The target was S-adenosylmethionine decarboxylase proenzyme.

Target sequence: MTSSSSPASTAPPAHSAYGVHIAMECRGCRAELLTNREALGAALREAATIAGATVVDSLLHQYNPAGLSGVVVIQESHLAIHTWPEIGYASFDIYTCGQPEIAEKIAQELLKRFQPEKTTRTLLHRQPPEE

Starting minibinder sequence: SARPWFTIIPKFIKSKGGKSGKLEIDVIKSYDPDDPPTEEDLKDVKKMIDKVVKIFEEQFKKYVEENQ

A model of the two together, with the target as the first chain:
């Protein structure tokens, strides 16, 4: 018997992690959001705000001939995005300090907006190593 | 593709014995070495990362001050 039978018992108390990191790889995203700096920035800020985060700043860089990189800084940390419009791909990193429910809500708001055909994701709990 | 991928990972580290803390920021970058980003793109991305790092440092400073 090698099945992991207790992942549900690992639901952490609110204080078990310094941060949560959700990495999402999304394919088949809406093309307008992957190519338009203004639309992307607005979508990211809106997703964060609706999720209950406070947006501090947003920074976007547009590559030639295509693609964007962006960061939205929030009081609880940040989110980052990189787009490859030529293949419909967006890569998201959502990091929060101490409030994992906000990271999950941001992820859900991003999925609603980008409407990917396929998503893979990884959830990491961050904490300092024991001394 | 010649676009750099990056992520920024803030690490908040507190000293057990004191009121001091430490913010370490890891920047992880990746690109295809056979098709590297242009020097202009790398320069612009560095400026973006530097601005984000500065914002994190200000937020950490406020956090430490508020929790002293």
């Amino acid at each position: 018997m090698t099945s992991s039978s207790s992942p549900a018992s690992t639901a952490p108390p609110a204080h078990s992690a310094y941060g949560v990191h959700i990495a999402m790889e999304c394919r088949g995203c809406r093309a307008e959001l992957l190519t338009n700096r203004e639309a992307l920035g607005a979508a990211l800020r809106e997703a964060a705000t609706i999720a209950g985060a406070t947006v501090v700043d947003s920074l976007l860089h547009q590559y030639n001939p295509a693609g964007l990189s962006g960061v939205v800084v929030i009081q609880e940390s940040h989110l980052a995005i990189h787009t490859w419009p030529e293949i419909g791909y967006a890569s998201f990193d959502i990091y929060t300090c101490g409030q994992p429910e906000i990271a999950e809500k941001i992820a859900q708001e991003l999925l609603k907006r980008f409407q990917p055909e396929k998503t893979t994701r990884t959830l990491l709990h961050r904490q300092p190593p024991e001394e | 593709s010649a676009r750099p991928w990056f992520t920024i990972i803030p690490k908040f580290i507190k000293s057990k014995g004191g009121k001091s803390g430490k913010l370490e920021i890891d920047v992880i970058k990746s690109y295809d070495p056979d098709d590297p980003p242009t020097e202009e793109d790398l320069k612009d991305v560095k400026k973006m990362i530097d601005k984000v790092v500065k914002i994190f440092e200000e937020q950490f400073k406020k956090y430490v001050e508020e929790n002293q």

All structures and outcomes were computed predictions, with nothing measured in a laboratory.

## Variant 1

The first variant changed binder tryptophan 5 to lysine and threonine 7 to asparagine. The predicted verdict was weaker binding than the starting design. Trp5, in a loop, had rested against target His82 and Trp84, while Thr7, in the first strand, had only grazed target Asp93. The variant could not be placed reliably, perhaps because lysine was a poor substitute for a ring against aromatic neighbors.

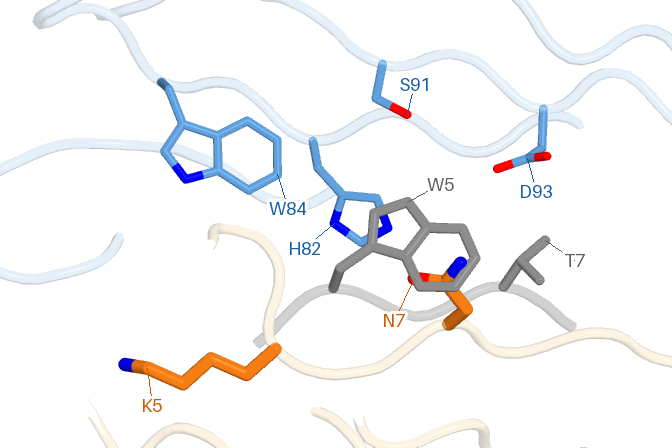
Tryptophan 5 to lysine and threonine 7 to asparagine, overlaid on the earlier pose near target His82, Trp84 and Asp93, with old side chains gray, new ones orange and target residues blue. Here and below, any dashes link polar atoms that lie close in one sampled model; some don't hold up in repeat predictions, and the text doesn't count them.

## Variant 2

Changing lysine 14 to tryptophan and methionine 48 to proline was predicted to weaken binding. Binder Lys14 had no consistent partner, but Met48, in the helix, had lain against target Leu59, Leu60 and His61. No dependable arrangement emerged afterward. Proline lacks the backbone hydrogen that a helix needs, making it the likelier culprit.

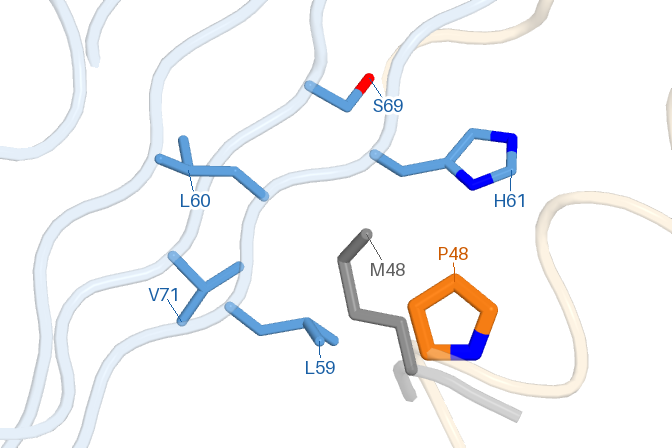
Methionine 48 to proline, beside target Leu59, Leu60 and His61.

## Variant 3

Serine 1 became leucine, isoleucine 55 tyrosine, and glutamine 59 valine. Computationally, this variant bound comparably to the current lead, still the starting design. The binder shifted, and its Leu1 formed a backbone hydrogen bond with target Trp84. Tyr55 kept target Val73, exchanged Asp57 for Val56 and hydrogen-bonded to the Gln75 backbone, while Val59 lost glutamine's bond to the target Ile74 backbone. Gains and losses may have canceled.

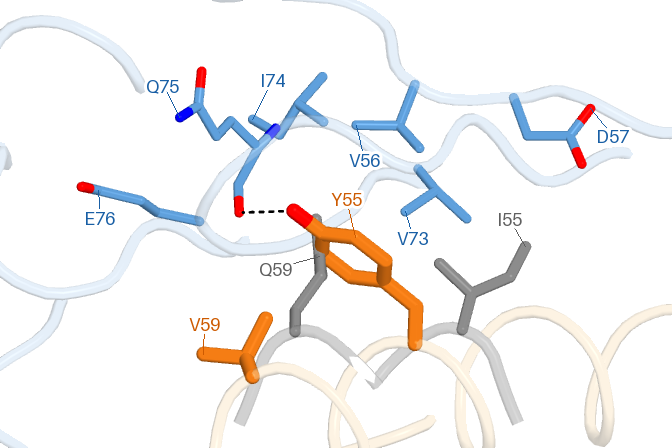
Isoleucine 55 to tyrosine and glutamine 59 to valine, near target Val56, Val73 and Gln75.

## Variant 4

For alanine 2 to glycine with glutamine 59 to glutamate, the computed verdict was an improved binder, which became the current lead. Position 2 made no lasting contact in either form. In the helix, Glu59 gave up the hydrogen bond to target Ile74 and settled against Val56. These contacts did not explain the gain.

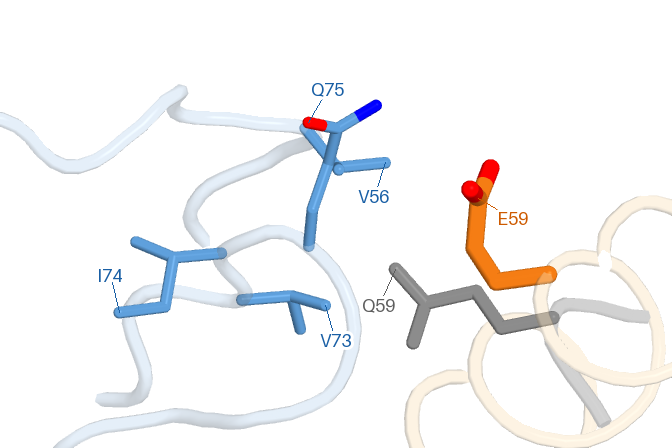
Glutamine 59 to glutamate, near target Val56 and Ile74.

## Variant 5

The variant changing arginine 3 to proline, serine 15 to proline and glutamate 59 to arginine was expected to bind far less strongly. Binder Arg3 had touched target Tyr63 and Trp84, hydrogen-bonded to the Ala66 backbone and formed a salt bridge with Glu86. Glu59 had met target Val56, while Ser15 had no regular partner. No reliable complex emerged. Losing the salt bridge may have contributed, though no change was isolated.

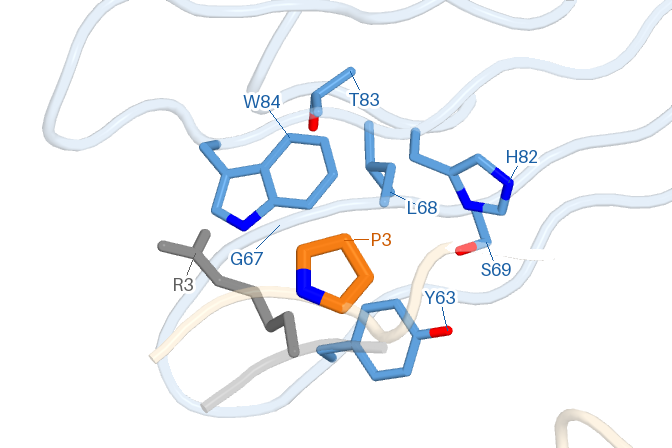
Arginine 3 to proline, near target Tyr63 and Trp84.

## Variant 6

With only arginine 3 changed to aspartate, modelled binding compared unfavorably with the current lead, and the binder's placement became uncertain. A short, negative side chain had replaced the long, positive one paired with target Glu86, plausibly sacrificing reach and turning attraction into repulsion.

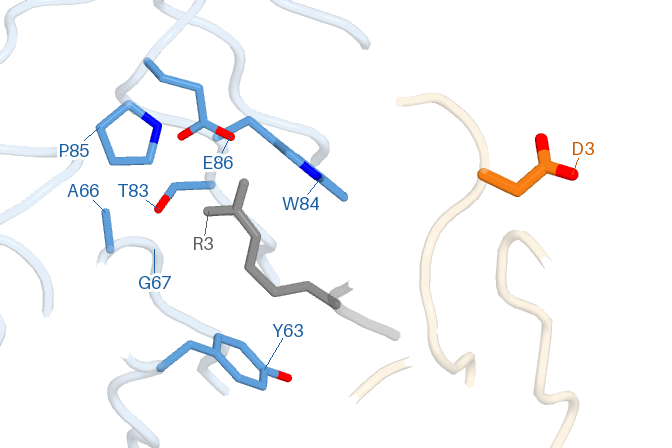
Arginine 3 to aspartate, overlaid on the earlier pose near target Tyr63, Trp84 and Glu86.

## Variant 7

Changing aspartate 41 to tryptophan and isoleucine 55 to tyrosine gave a predicted verdict of impaired binding. Binder Asp41 had hydrogen-bonded to target His61 and touched Tyr63, while Ile55 had covered target Asp57 and Val73. The new contacts could not be trusted. Since Tyr55 had been tolerated among other changes in variant 3, suspicion fell more on the bulky tryptophan.

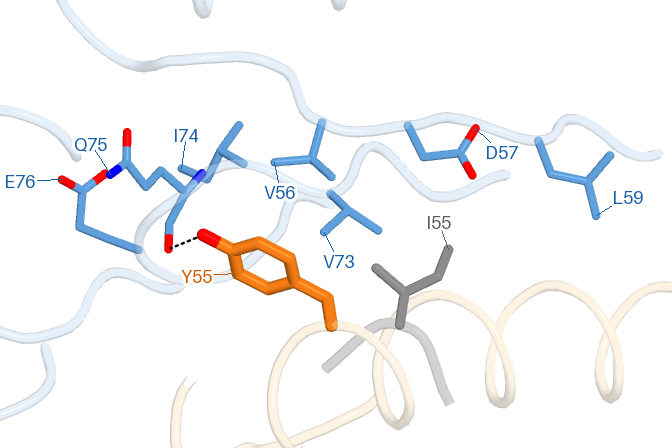
Isoleucine 55 to tyrosine, near target Asp57 and Val73.

## Variant 8

The variant changing phenylalanine 12 to lysine and glycine 21 to methionine was predicted to bind about as strongly as the current lead, and was not kept. Lys12 lost the contact that phenylalanine had made with target Cys97, suggesting that it was dispensable here. Position 21, in the binder's second strand, had no stable partner before or after.

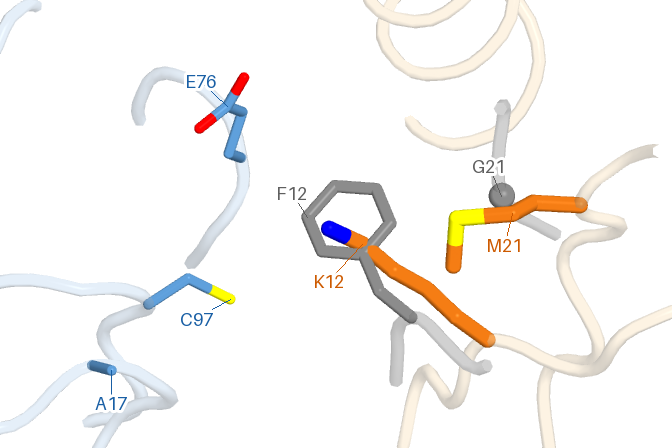
Phenylalanine 12 to lysine and glycine 21 to methionine, with target Ala17, Glu76 and Cys97.

## Variant 9

Threonine 7 to asparagine returned alone. Computationally, it bound comparably to the current lead, which stayed. Asn7 preserved threonine's hydrogen bond to target Tyr95 and leaned against that residue and Asp93. One small polar side chain apparently substituted for another, pointing to Lys5 as the problem in variant 1, although the lead had since changed.

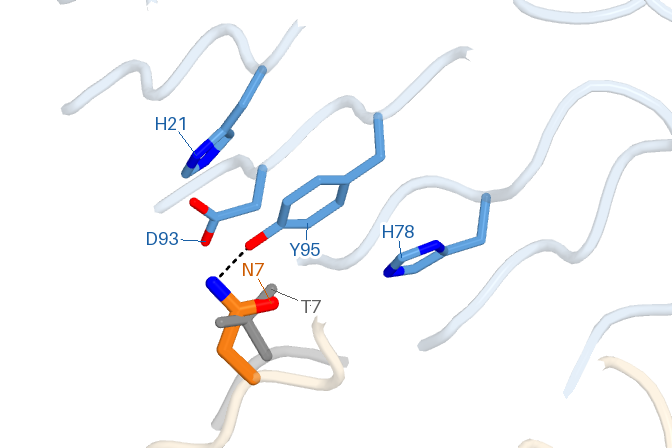
Threonine 7 to asparagine, near target Asp93 and Tyr95.

## Variant 10

For aspartate 41 to glutamine, the modelled verdict was a poorer binder. Gln41 lost both the hydrogen bond to target His61 and the contact with Tyr63, merely brushing Asn64. Binder Pro4 also left target Tyr63. Together with variant 7, this suggested that a short, negative side chain suited this site better than larger, neutral ones.

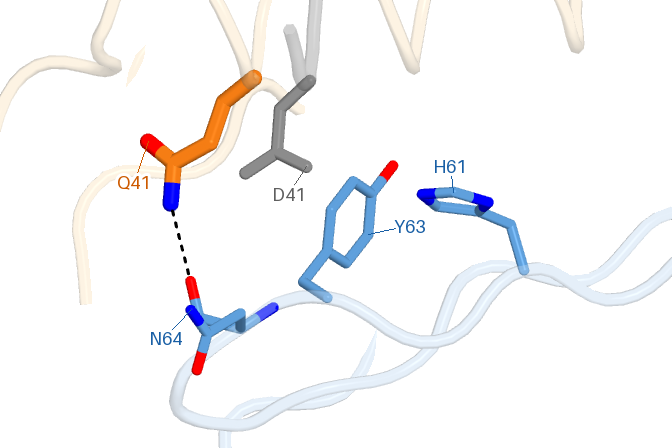
Aspartate 41 to glutamine, near target His61, Tyr63 and Asn64.

## Variant 11

The phenylalanine 56 to leucine variant was predicted to bind more strongly and became the current lead. Phenylalanine had reached from the helix to target Val73, Ser77 and His78, whereas leucine retained only Ser77. Binder Trp5 and Thr7 lost hydrogen bonds, but Pro10 now met target Tyr95, and Val45 met target His61. The smaller hydrophobic side chain may have let strand and helix settle more comfortably.

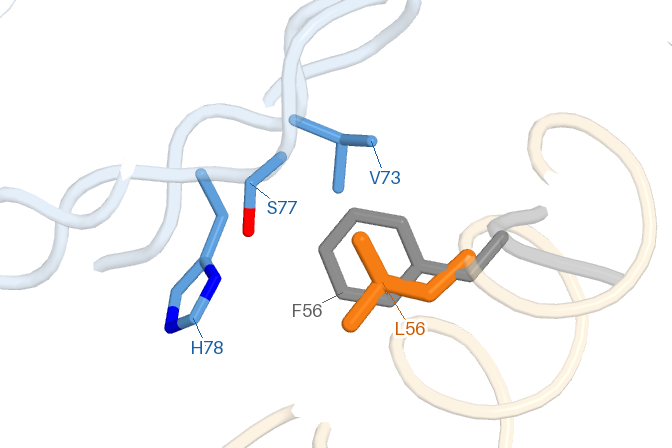
Phenylalanine 56 to leucine, near target Val73, Ser77 and His78.

## Variant 12

With tryptophan 5 changed to proline, computed binding fell short of the current lead. Pro5 still touched target Trp84 but no longer His82, presumably because its small ring spanned less surface. A new backbone hydrogen bond between binder Pro4 and target Tyr63 apparently did not compensate.

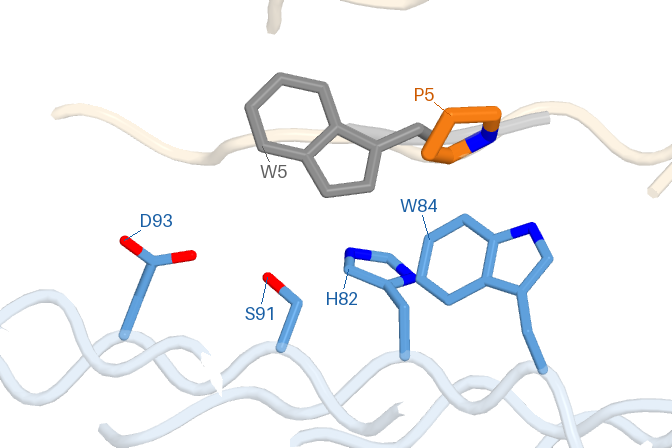
Tryptophan 5 to proline, near target His82 and Trp84.

## Variant 13

Methionine 48 to glutamine drew a predicted verdict of severely impaired binding. Methionine had nestled among target Leu59, Leu60, His61 and Ser69, and the variant found no convincing position. Glutamine is similar in length but polar, so this patch seemed to need a hydrophobic partner: burying an amide is costly without hydrogen bonds to replace those with water.

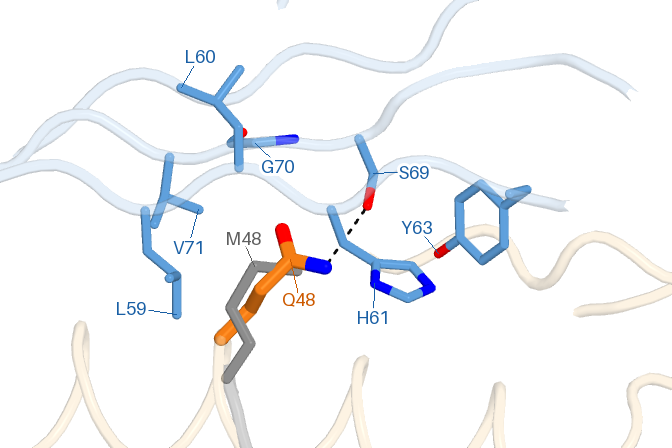
Methionine 48 to glutamine, among target Leu59, Leu60, His61 and Ser69.

## Variant 14

Changing glycine 18 to proline and glutamate 59 to proline was expected to weaken binding greatly. Loop position 18 had no persistent contact either way. Pro59 lost target Val56 and only skimmed Gln75, while binder Val45 parted from target His61. Either proline could have distorted the binder, by bending its helix or constraining a flexible loop.

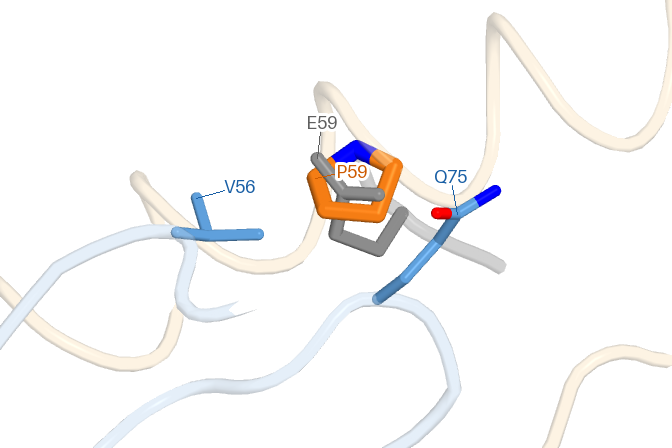
Glutamate 59 to proline, near target Val56 and Gln75.

## Variant 15

Proline 4 became isoleucine, and lysine 14 became proline. Computationally, this variant bound more favorably than the current lead and replaced it. Ile4 stayed against target Tyr63 and added backbone hydrogen bonds with Tyr63, Ser69 and His82. Position 14 merely traded glancing contacts with target Pro128 and Glu131 for one with Ala17. Freeing the backbone at position 4 from proline's ring seemed the likelier cause, though neither change was tested alone.

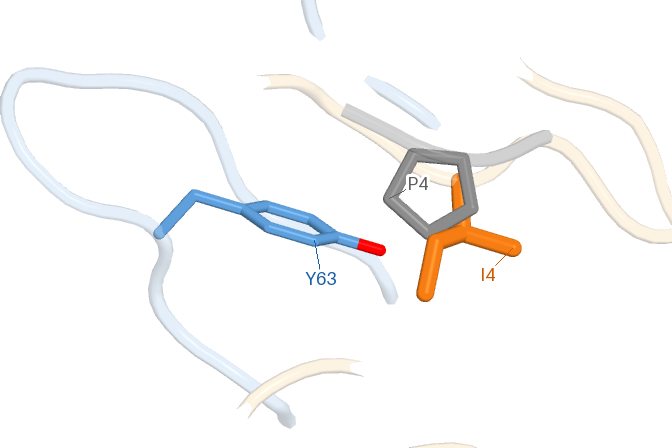
Proline 4 to isoleucine, beside target Tyr63.

## Variant 16

This variant changed tryptophan 5 to proline, glycine 21 to methionine and lysine 51 to arginine. The predicted verdict was an improved binder, and all three were kept. Unlike in variant 12, Pro5 retained both target His82 and Trp84, perhaps helped by its new neighbor, Ile4. Met21 grazed target Ala17, and Arg51 lay against target Leu59 as lysine had. Binder Phe12 gained contact with target Tyr18 and Cys97, and Pro14 with target Tyr18, although Ile4 lost its bonds to target Ser69 and His82. No single change could be credited.

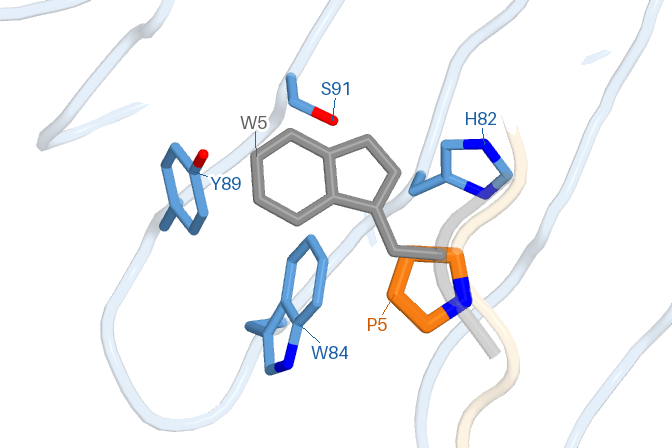
Tryptophan 5 to proline, near target His82, Trp84 and Tyr89.

## The final design

Variant 16 was the best overall and was predicted to bind far better than the start. It carried the changes from variants 4, 11 and 15 along with its own.

Final sequence: SGRIPFTIIPKFIPSKGGKSMKLEIDVIKSYDPDDPPTEEDLKDVKKMIDRVVKILEEEFKKYVEENQ

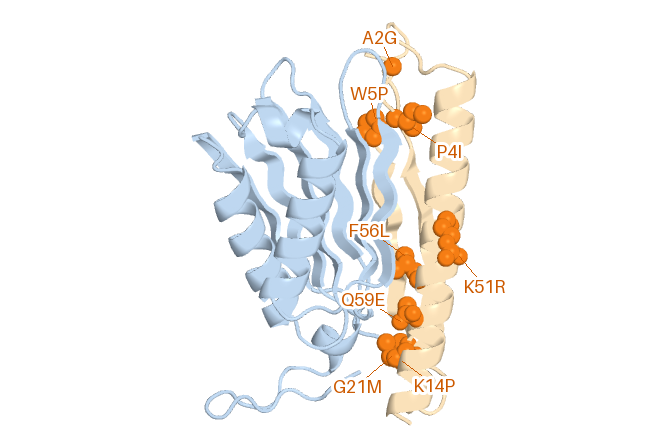
The final complex, with the target pale blue, the binder pale orange and side chains differing from the start as orange spheres.

Along the binder's opening loop and strand, the predictions favored a long, positive Arg3 beside target Glu86, and backbone hydrogen bonds from Ile4, Phe6 and Ile8 to target Tyr63, His82 and His78, respectively. Position 5 seemed to need a ring touching both target His82 and Trp84, which proline supplied only in some surroundings. Nonpolar Pro10, Phe12 and Pro14 extended the interface toward target Tyr95, Cys97 and Tyr18, though Phe12 had earlier appeared replaceable.

Along the helix, the predictions favored a short, acidic Asp41 against target His61, a hydrophobic Met48 against target Leu59 and Leu60, and leucine over phenylalanine at 56. Binder Val52 and Ile55 continued the hydrophobic face over target Val71 and Val73. The predictions argued against reversing the charge at 3, enlarging 41 or making 48 polar and, less directly, against lysine at 5 or proline within the helix.